# Mutating a nanobody against the RGS domain of RGS2

The starting design is a 122-residue nanobody (VHH) with no reliably predicted position on its target, the RGS domain of human Regulator of G-protein signaling 2. All structures and outcomes here are computed rather than measured, and real binding may differ.

Target sequence: AFDELLASKYGLAAFRAFLKSEFCEENIEFWLACEDFKKTKSPQKLSSKARKIYTDFIEKEAPKEINIDFQTKTLIAQNIQEATSGCFTTAQKRVYSLMENNSYPRFLESEFYQDLC

Starting nanobody: QVQLVESGGALVQPGGSLRLSCAASGFHVIDSILRWYRQAPGKEREWVAGIAPREHRKSYEDSVEGRFTISRDDARNTVYLQMNSLKPEDTAVYYCTKADYDKDVGIMDEYWGQGTQVTVSS

Predicted starting complex, target first:
């Protein structure tokens, strides 16, 4: 299952390599950054991490811009000024669903998965 | 009609260099994900390198990074793979591919060339 793949050290590494080959590694990078963000307890660090995630993955023409709808981007932009642990949850769920529905089935048929086994 | 025709495969000595070409028709290389794959005798095909549409973002498999360079020439609608410091383990049939991408669906279709043989002889 996809959640088991992401929990596996070797599985995650193989999946990241697969996504790199498809130019969509920003999806797993964003997902992992959001997991780290949710573990952050310091309000000061939370704010700085939120801005980093925003500039790397969310704002228009970000270097690793993820594929999410305009409304979600707008809400994130409004909320990063007073970032909470949940400000990326909607975007994270959409990126997870995209990977599970599109990338994961192709990964299972790829050499990256075959090499893992 | 999407077509990809690879050329430039040859027999080379270890440490040598070779440049593969992939002539594309039926689409513009600047608008697609272009990738090189290879398949060594008795092995599964493996991804080698890729280049993103409209950007010069490039990506390489770890064992070729620093030795191989992917590029494209939009005017000639052609993709290249410059291979330097060739090793016997680089011996394979090299394939050029085009992937269609849809924002909502992801990668949809992938088109393959016929391949070109590269042999690195010790």

Residues are numbered sequentially along each chain, not by an antibody scheme. Each mutant is made from, and compared with, the current lead, meaning the best design so far.

## 1. R54A and V105I

Could R54A in CDR2 and V105I in CDR3 cost the binder some of its predicted grip?

Prediction: Yes, the grip loosens, and both mutations are dropped. One removes a long, positive side chain and the other slightly enlarges a hydrophobic one. Neither design settles convincingly on the target, so contacts cannot explain the loss.

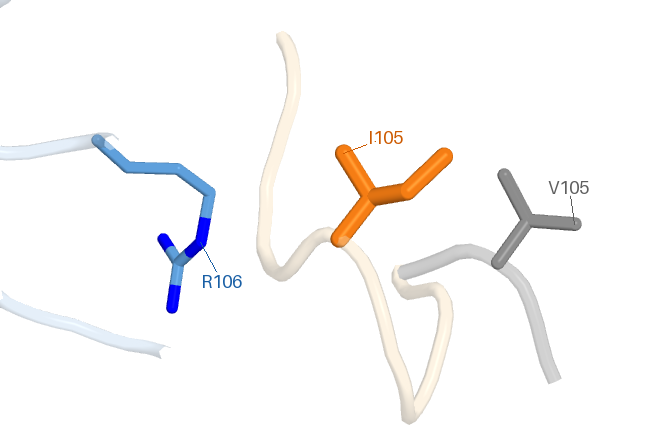
V105I near target R106, with the old binder overlaid on the new pose, the old side chain gray, the new one orange and the target blue. In every panel, a dashed line is a polar contact in that particular model; only those that persist from model to model count as bonds in the text.

## 2. R57Y and S59W

True or false: relative to the current lead, R57Y with S59W is expected to favor binding.

Prediction: False; the pair would disfavor binding and is set aside. Two bulky aromatics replace a charged residue and a small polar one in CDR2. The binder's placement stays uncertain, leaving the cause open.

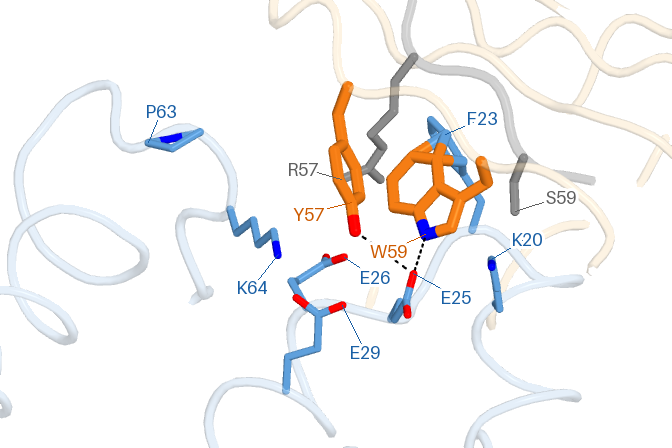
R57Y and S59W with nearby target residues, including K20, F23, E25 and E26.

## 3. R35N, S59Y and K103H

Is the mutant carrying R35N, S59Y and K103H expected to bind less well than the current lead?

Prediction: Yes, less well, so the starting design stays. CDR1 and CDR3 each give up a long basic side chain, while CDR2 gains a ring. There is no dependable interface to show which change matters.

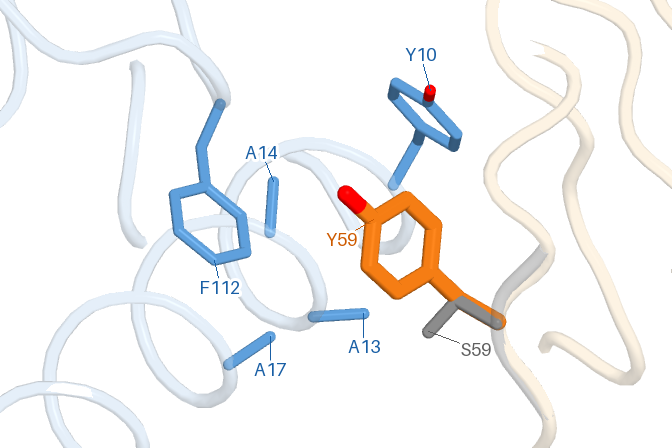
S59Y near target Y10, A13, A14, A17 and F112, with the old binder overlaid on the new pose.

## 4. R35K and S59M

What is the expected binding outcome of R35K with S59M?

Prediction: Probably unchanged binding, and neither mutation is kept. Lysine preserves the positive charge in CDR1, and methionine adds a flexible hydrophobic chain to CDR2. The binder still finds no clear site.

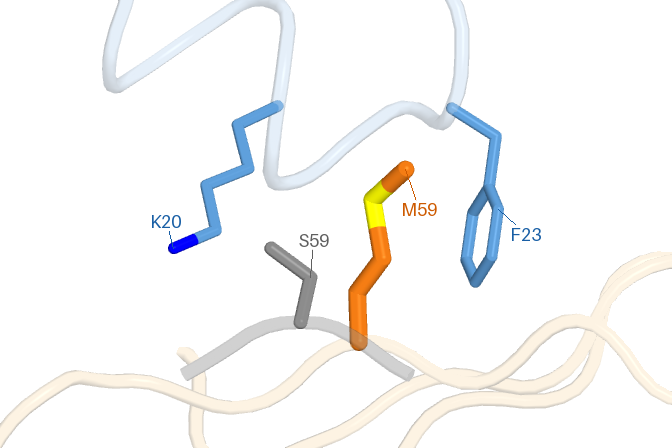
S59M beside target K20 and F23.

## 5. I51F, R57W and S59D

Is predicted binding enhanced by combining I51F, R57W and S59D?

Prediction: No, it is diminished, and the starting design remains the current lead. CDR2 becomes more aromatic and more negative, but the modelled complexes are too uncertain to blame either property.

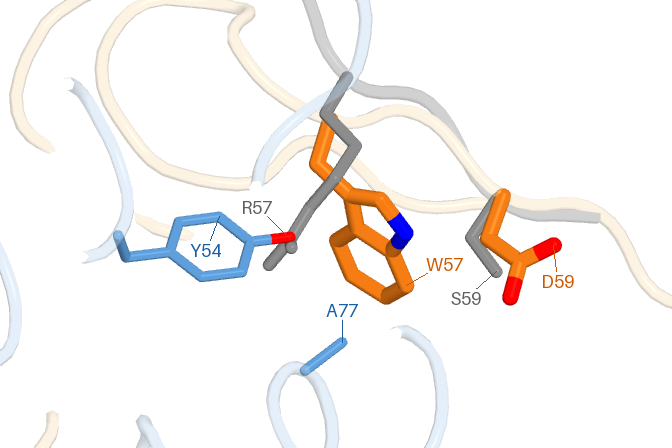
R57W and S59D near target Y54 and A77, with the old binder overlaid on the new pose.

## 6. D104G, V105I and M108L

Could the CDR3 mutations D104G, V105I and M108L weaken the binder's modelled grip?

Prediction: No, the grip tightens, and this mutant becomes the current lead. The binder now has a well-defined position. Its G104 makes a backbone hydrogen bond to target N27, its I105 rests against target N102, and its L108 makes no lasting contact.

Glycine may let the loop approach more closely while removing a negative charge near target E26. V105I also appeared in the unfavorable first mutant, so the combination may matter; no single mutation can be credited.

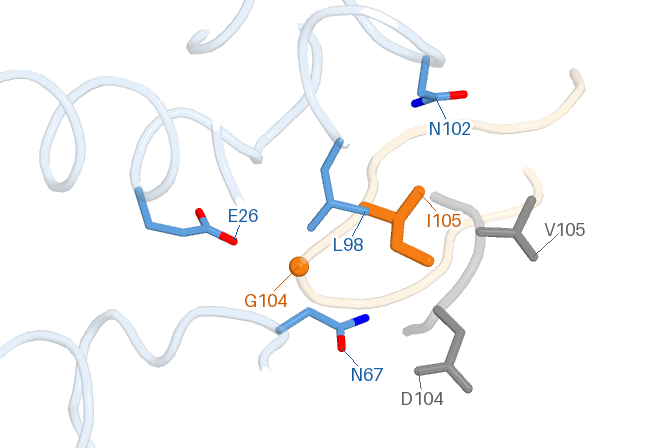
D104G and V105I among target E26, N67, L98 and N102, with the old binder overlaid on the new pose.

## 7. R35H and I107E

True or false: compared with the current lead, R35H with I107E would favor modelled binding.

Prediction: False; the pair would disfavor binding and is discarded. In the current lead, binder R35 hydrogen-bonds to the backbone of target S21, and binder I107 lies against target E22. The mutant can no longer be placed reliably. Histidine may be too short for that bond, and glutamate may repel target E22.

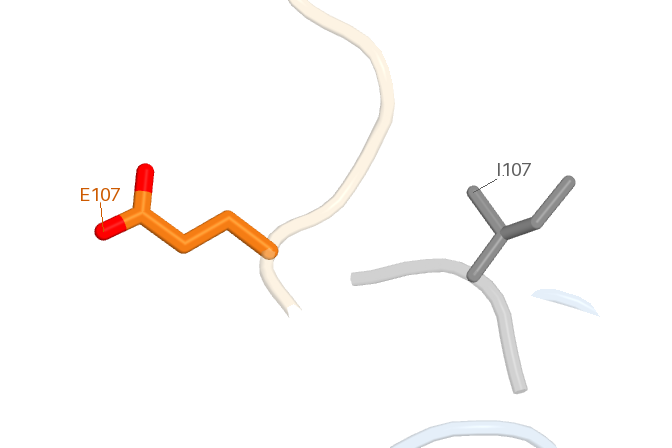
I107E, with the old binder overlaid on the new pose and no target residue close enough to draw.

## 8. K103Q and I107R

Does the mutant with K103Q and I107R bind less well than the current lead in the model?

Prediction: Yes, less well, and it is not kept. Beforehand, binder K103 only grazes target E65 and N67, while binder I107 contacts target E22. Afterward, the whole placement is uncertain. Arginine might seem a natural partner for E22, but mutants with either charge at binder position 107 fare worse. Shape may matter more there, although both carry a second mutation.

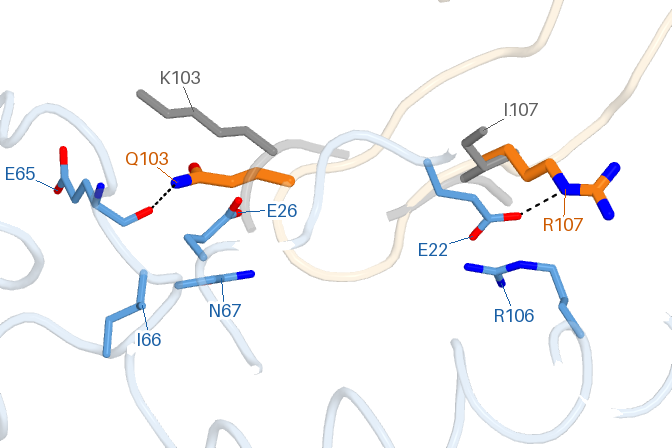
I107R and K103Q with target E22, E26, E65, I66, N67 and R106.

## 9. A52L, K58T and Y101W

What binding outcome is expected from A52L, K58T and Y101W?

Prediction: Probably improved binding, and all three carry forward. In CDR2, L52 packs against target F23 as alanine did, and T58 brushes it where lysine had no stable contact. In CDR3, Y101 hydrogen-bonded to the backbone of target F23; W101 instead bonds to the backbone of target E22 and presses against F23. The larger nonpolar groups plausibly enclose this loop phenylalanine better.

Elsewhere, salt bridges form from binder R57 to target E25, and from binder D62 and E65 to target K20. Binder W47 loses its contact with target F112.

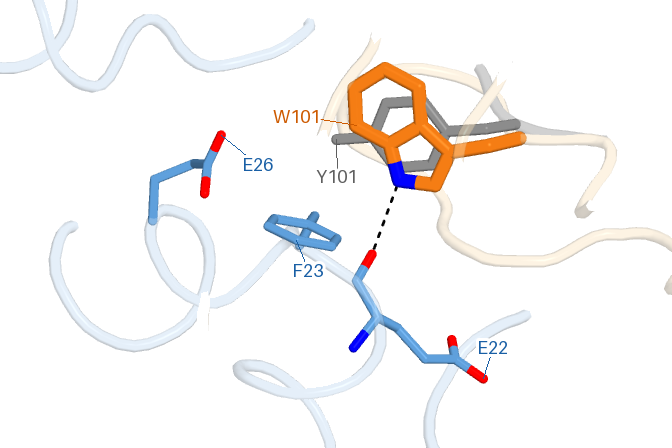
Y101W beside target E22, F23 and E26.

## 10. D102I and I107P

Do D102I and I107P in CDR3 enhance computed binding?

Prediction: Yes, greatly, making this mutant the current lead. Binder position 102 has no persistent target contact before or after. Binder P107 keeps isoleucine's packing against target E22 but loses its backbone hydrogen bonds to target E22 and R106.

These contacts do not explain so large a gain. Proline may stiffen the loop in a suitable shape, or losing aspartate may help near an acidic surface.

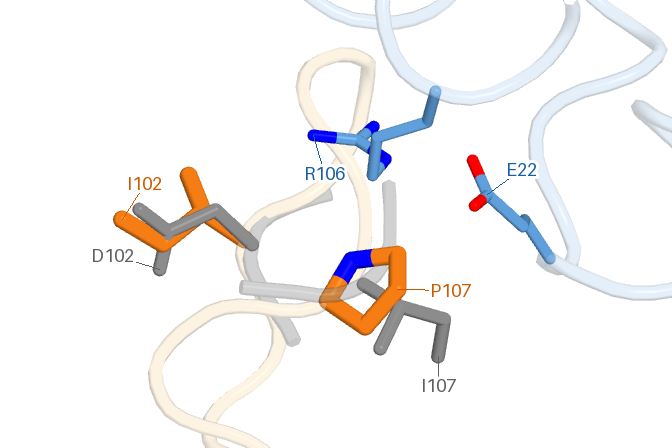
I107P and D102I with target E22 and R106.

## 11. R57L and W101Y

Could R57L with the reversion W101Y cost the binder some predicted grip?

Prediction: Yes, the grip loosens, so the binder keeps R57 and W101. Leucine loses arginine's salt bridge to target E25 and only skims target F23, which arginine packed against. Tyrosine still contacts F23, but the hydrogen bond shifts from the backbone of target E22 to that of F23. A new salt bridge between binder K103 and target E26 apparently fails to compensate.

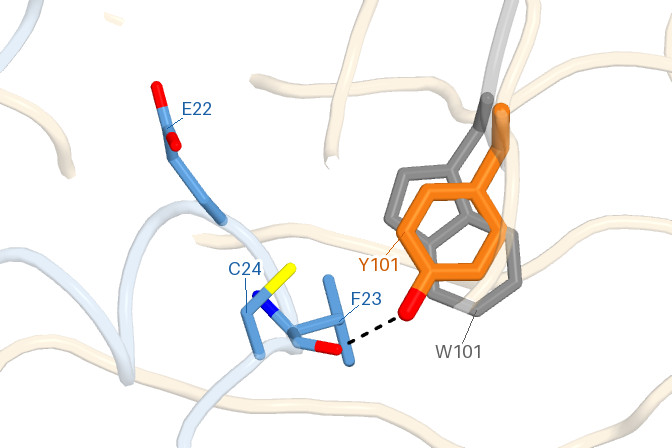
W101Y beside target E22, F23 and C24.

## 12. H28L and I33L

True or false: relative to the current lead, H28L and I33L in CDR1 would favor predicted binding.

Prediction: True, though only slightly, and both join the current lead. Binder position 28 has no consistent target contact in either form, while binder L33 leans on target F23 just as isoleucine did. Leucine's different branching may fit the ring a little better, but the contacts reveal no clear cause.

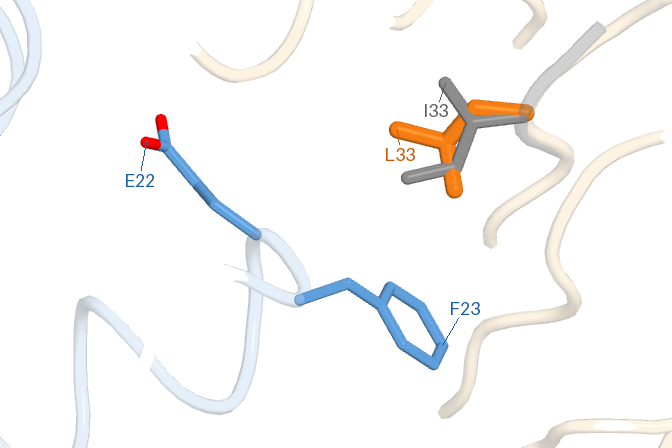
I33L beside target E22 and F23.

## 13. V29S, L34M and P53M

Is the mutant with V29S, L34M and P53M predicted to bind less well than the current lead?

Prediction: No, about as well, and the current lead stays. None of these CDR1 and CDR2 positions steadily engages the target before or after. The salt bridge from binder E65 to target K20 disappears, as does the hydrogen bond from binder K103 to the backbone of target E65, with little apparent cost.

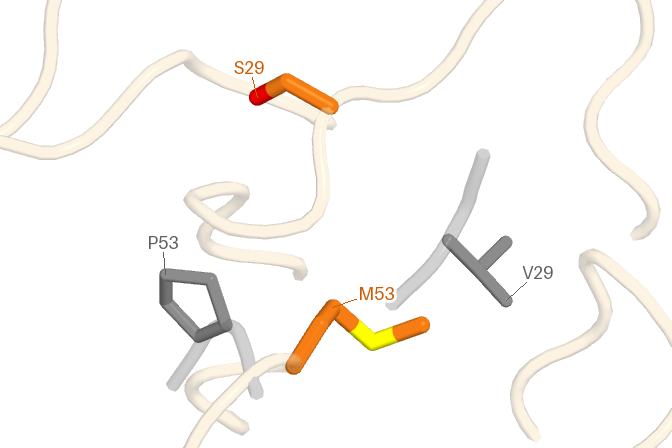
V29S and P53M, with the old binder overlaid on the new pose and no target residue near enough to show.

## 14. V29S and P53I

What is the expected effect of V29S with P53I on binding?

Prediction: Probably unchanged binding, so neither is adopted. Both positions again lack regular target contacts, and the same two bonds from binder E65 and K103 are lost, suggesting that they are dispensable. Binder E44 gains contact with target Q114, and binder R57 gains a hydrogen bond to the backbone of target F23, without net benefit.

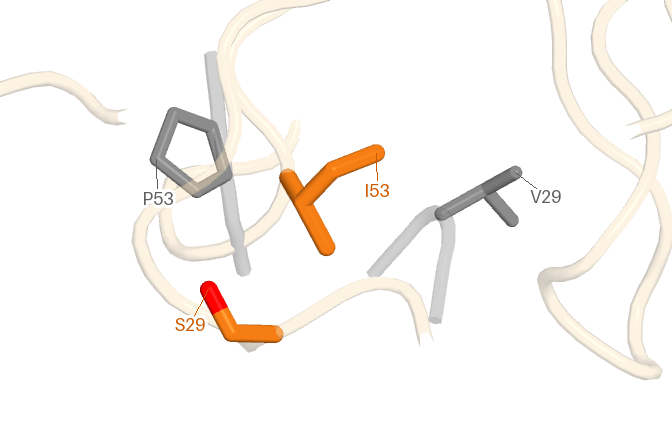
V29S and P53I, with the old binder overlaid on the new pose and no target residue within drawing range.

## The resulting design

The best design is mutant 12, carrying H28L, I33L, A52L, K58T, Y101W, D102I, D104G, V105I, I107P and M108L. It is predicted to bind far better than the starting design, through a confidently modelled interface.

Final sequence: QVQLVESGGALVQPGGSLRLSCAASGFLVIDSLLRWYRQAPGKEREWVAGILPREHRTSYEDSVEGRFTISRDDARNTVYLQMNSLKPEDTAVYYCTKADWIKGIGPLDEYWGQGTQVTVSS

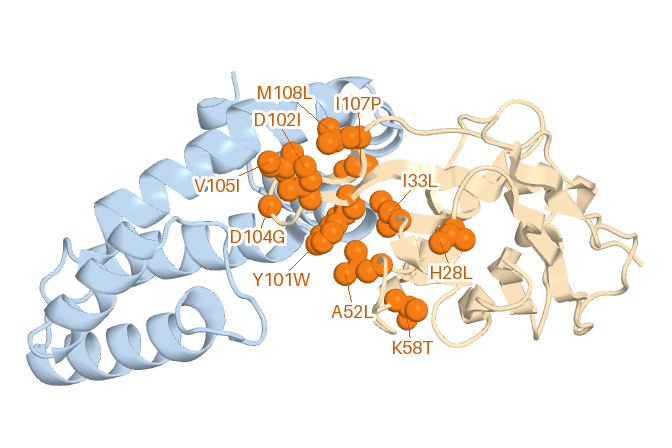
The whole final complex, with the target pale blue, the binder pale orange and side chains that differ from the start as orange spheres.

## What does this target want from a binder?

The predictions favor surrounding target F23 with hydrophobic side chains, here binder L33, L52 and W101, joined by R57 and the small S59. Polar partners complete the site: binder R57 pairs with target E25, binder R35 bonds to the backbone of target S21, and the framework's acidic D62 pairs with target K20. Framework E46, W47 and Y60 extend the interface across target K20, S21 and E111.

In CDR3, they favor glycine at 104 by target N27, isoleucine at 105 against target N102, and proline at 107 against target E22 and R106. Because the mutations came in groups, these individual preferences are inferences.

The predictions argue against a charge at binder position 107, aromatics or aspartate at 59, and giving up the basic residue at 35 or 57. The changes tried at binder positions 29, 34 and 53 offer no expected gain.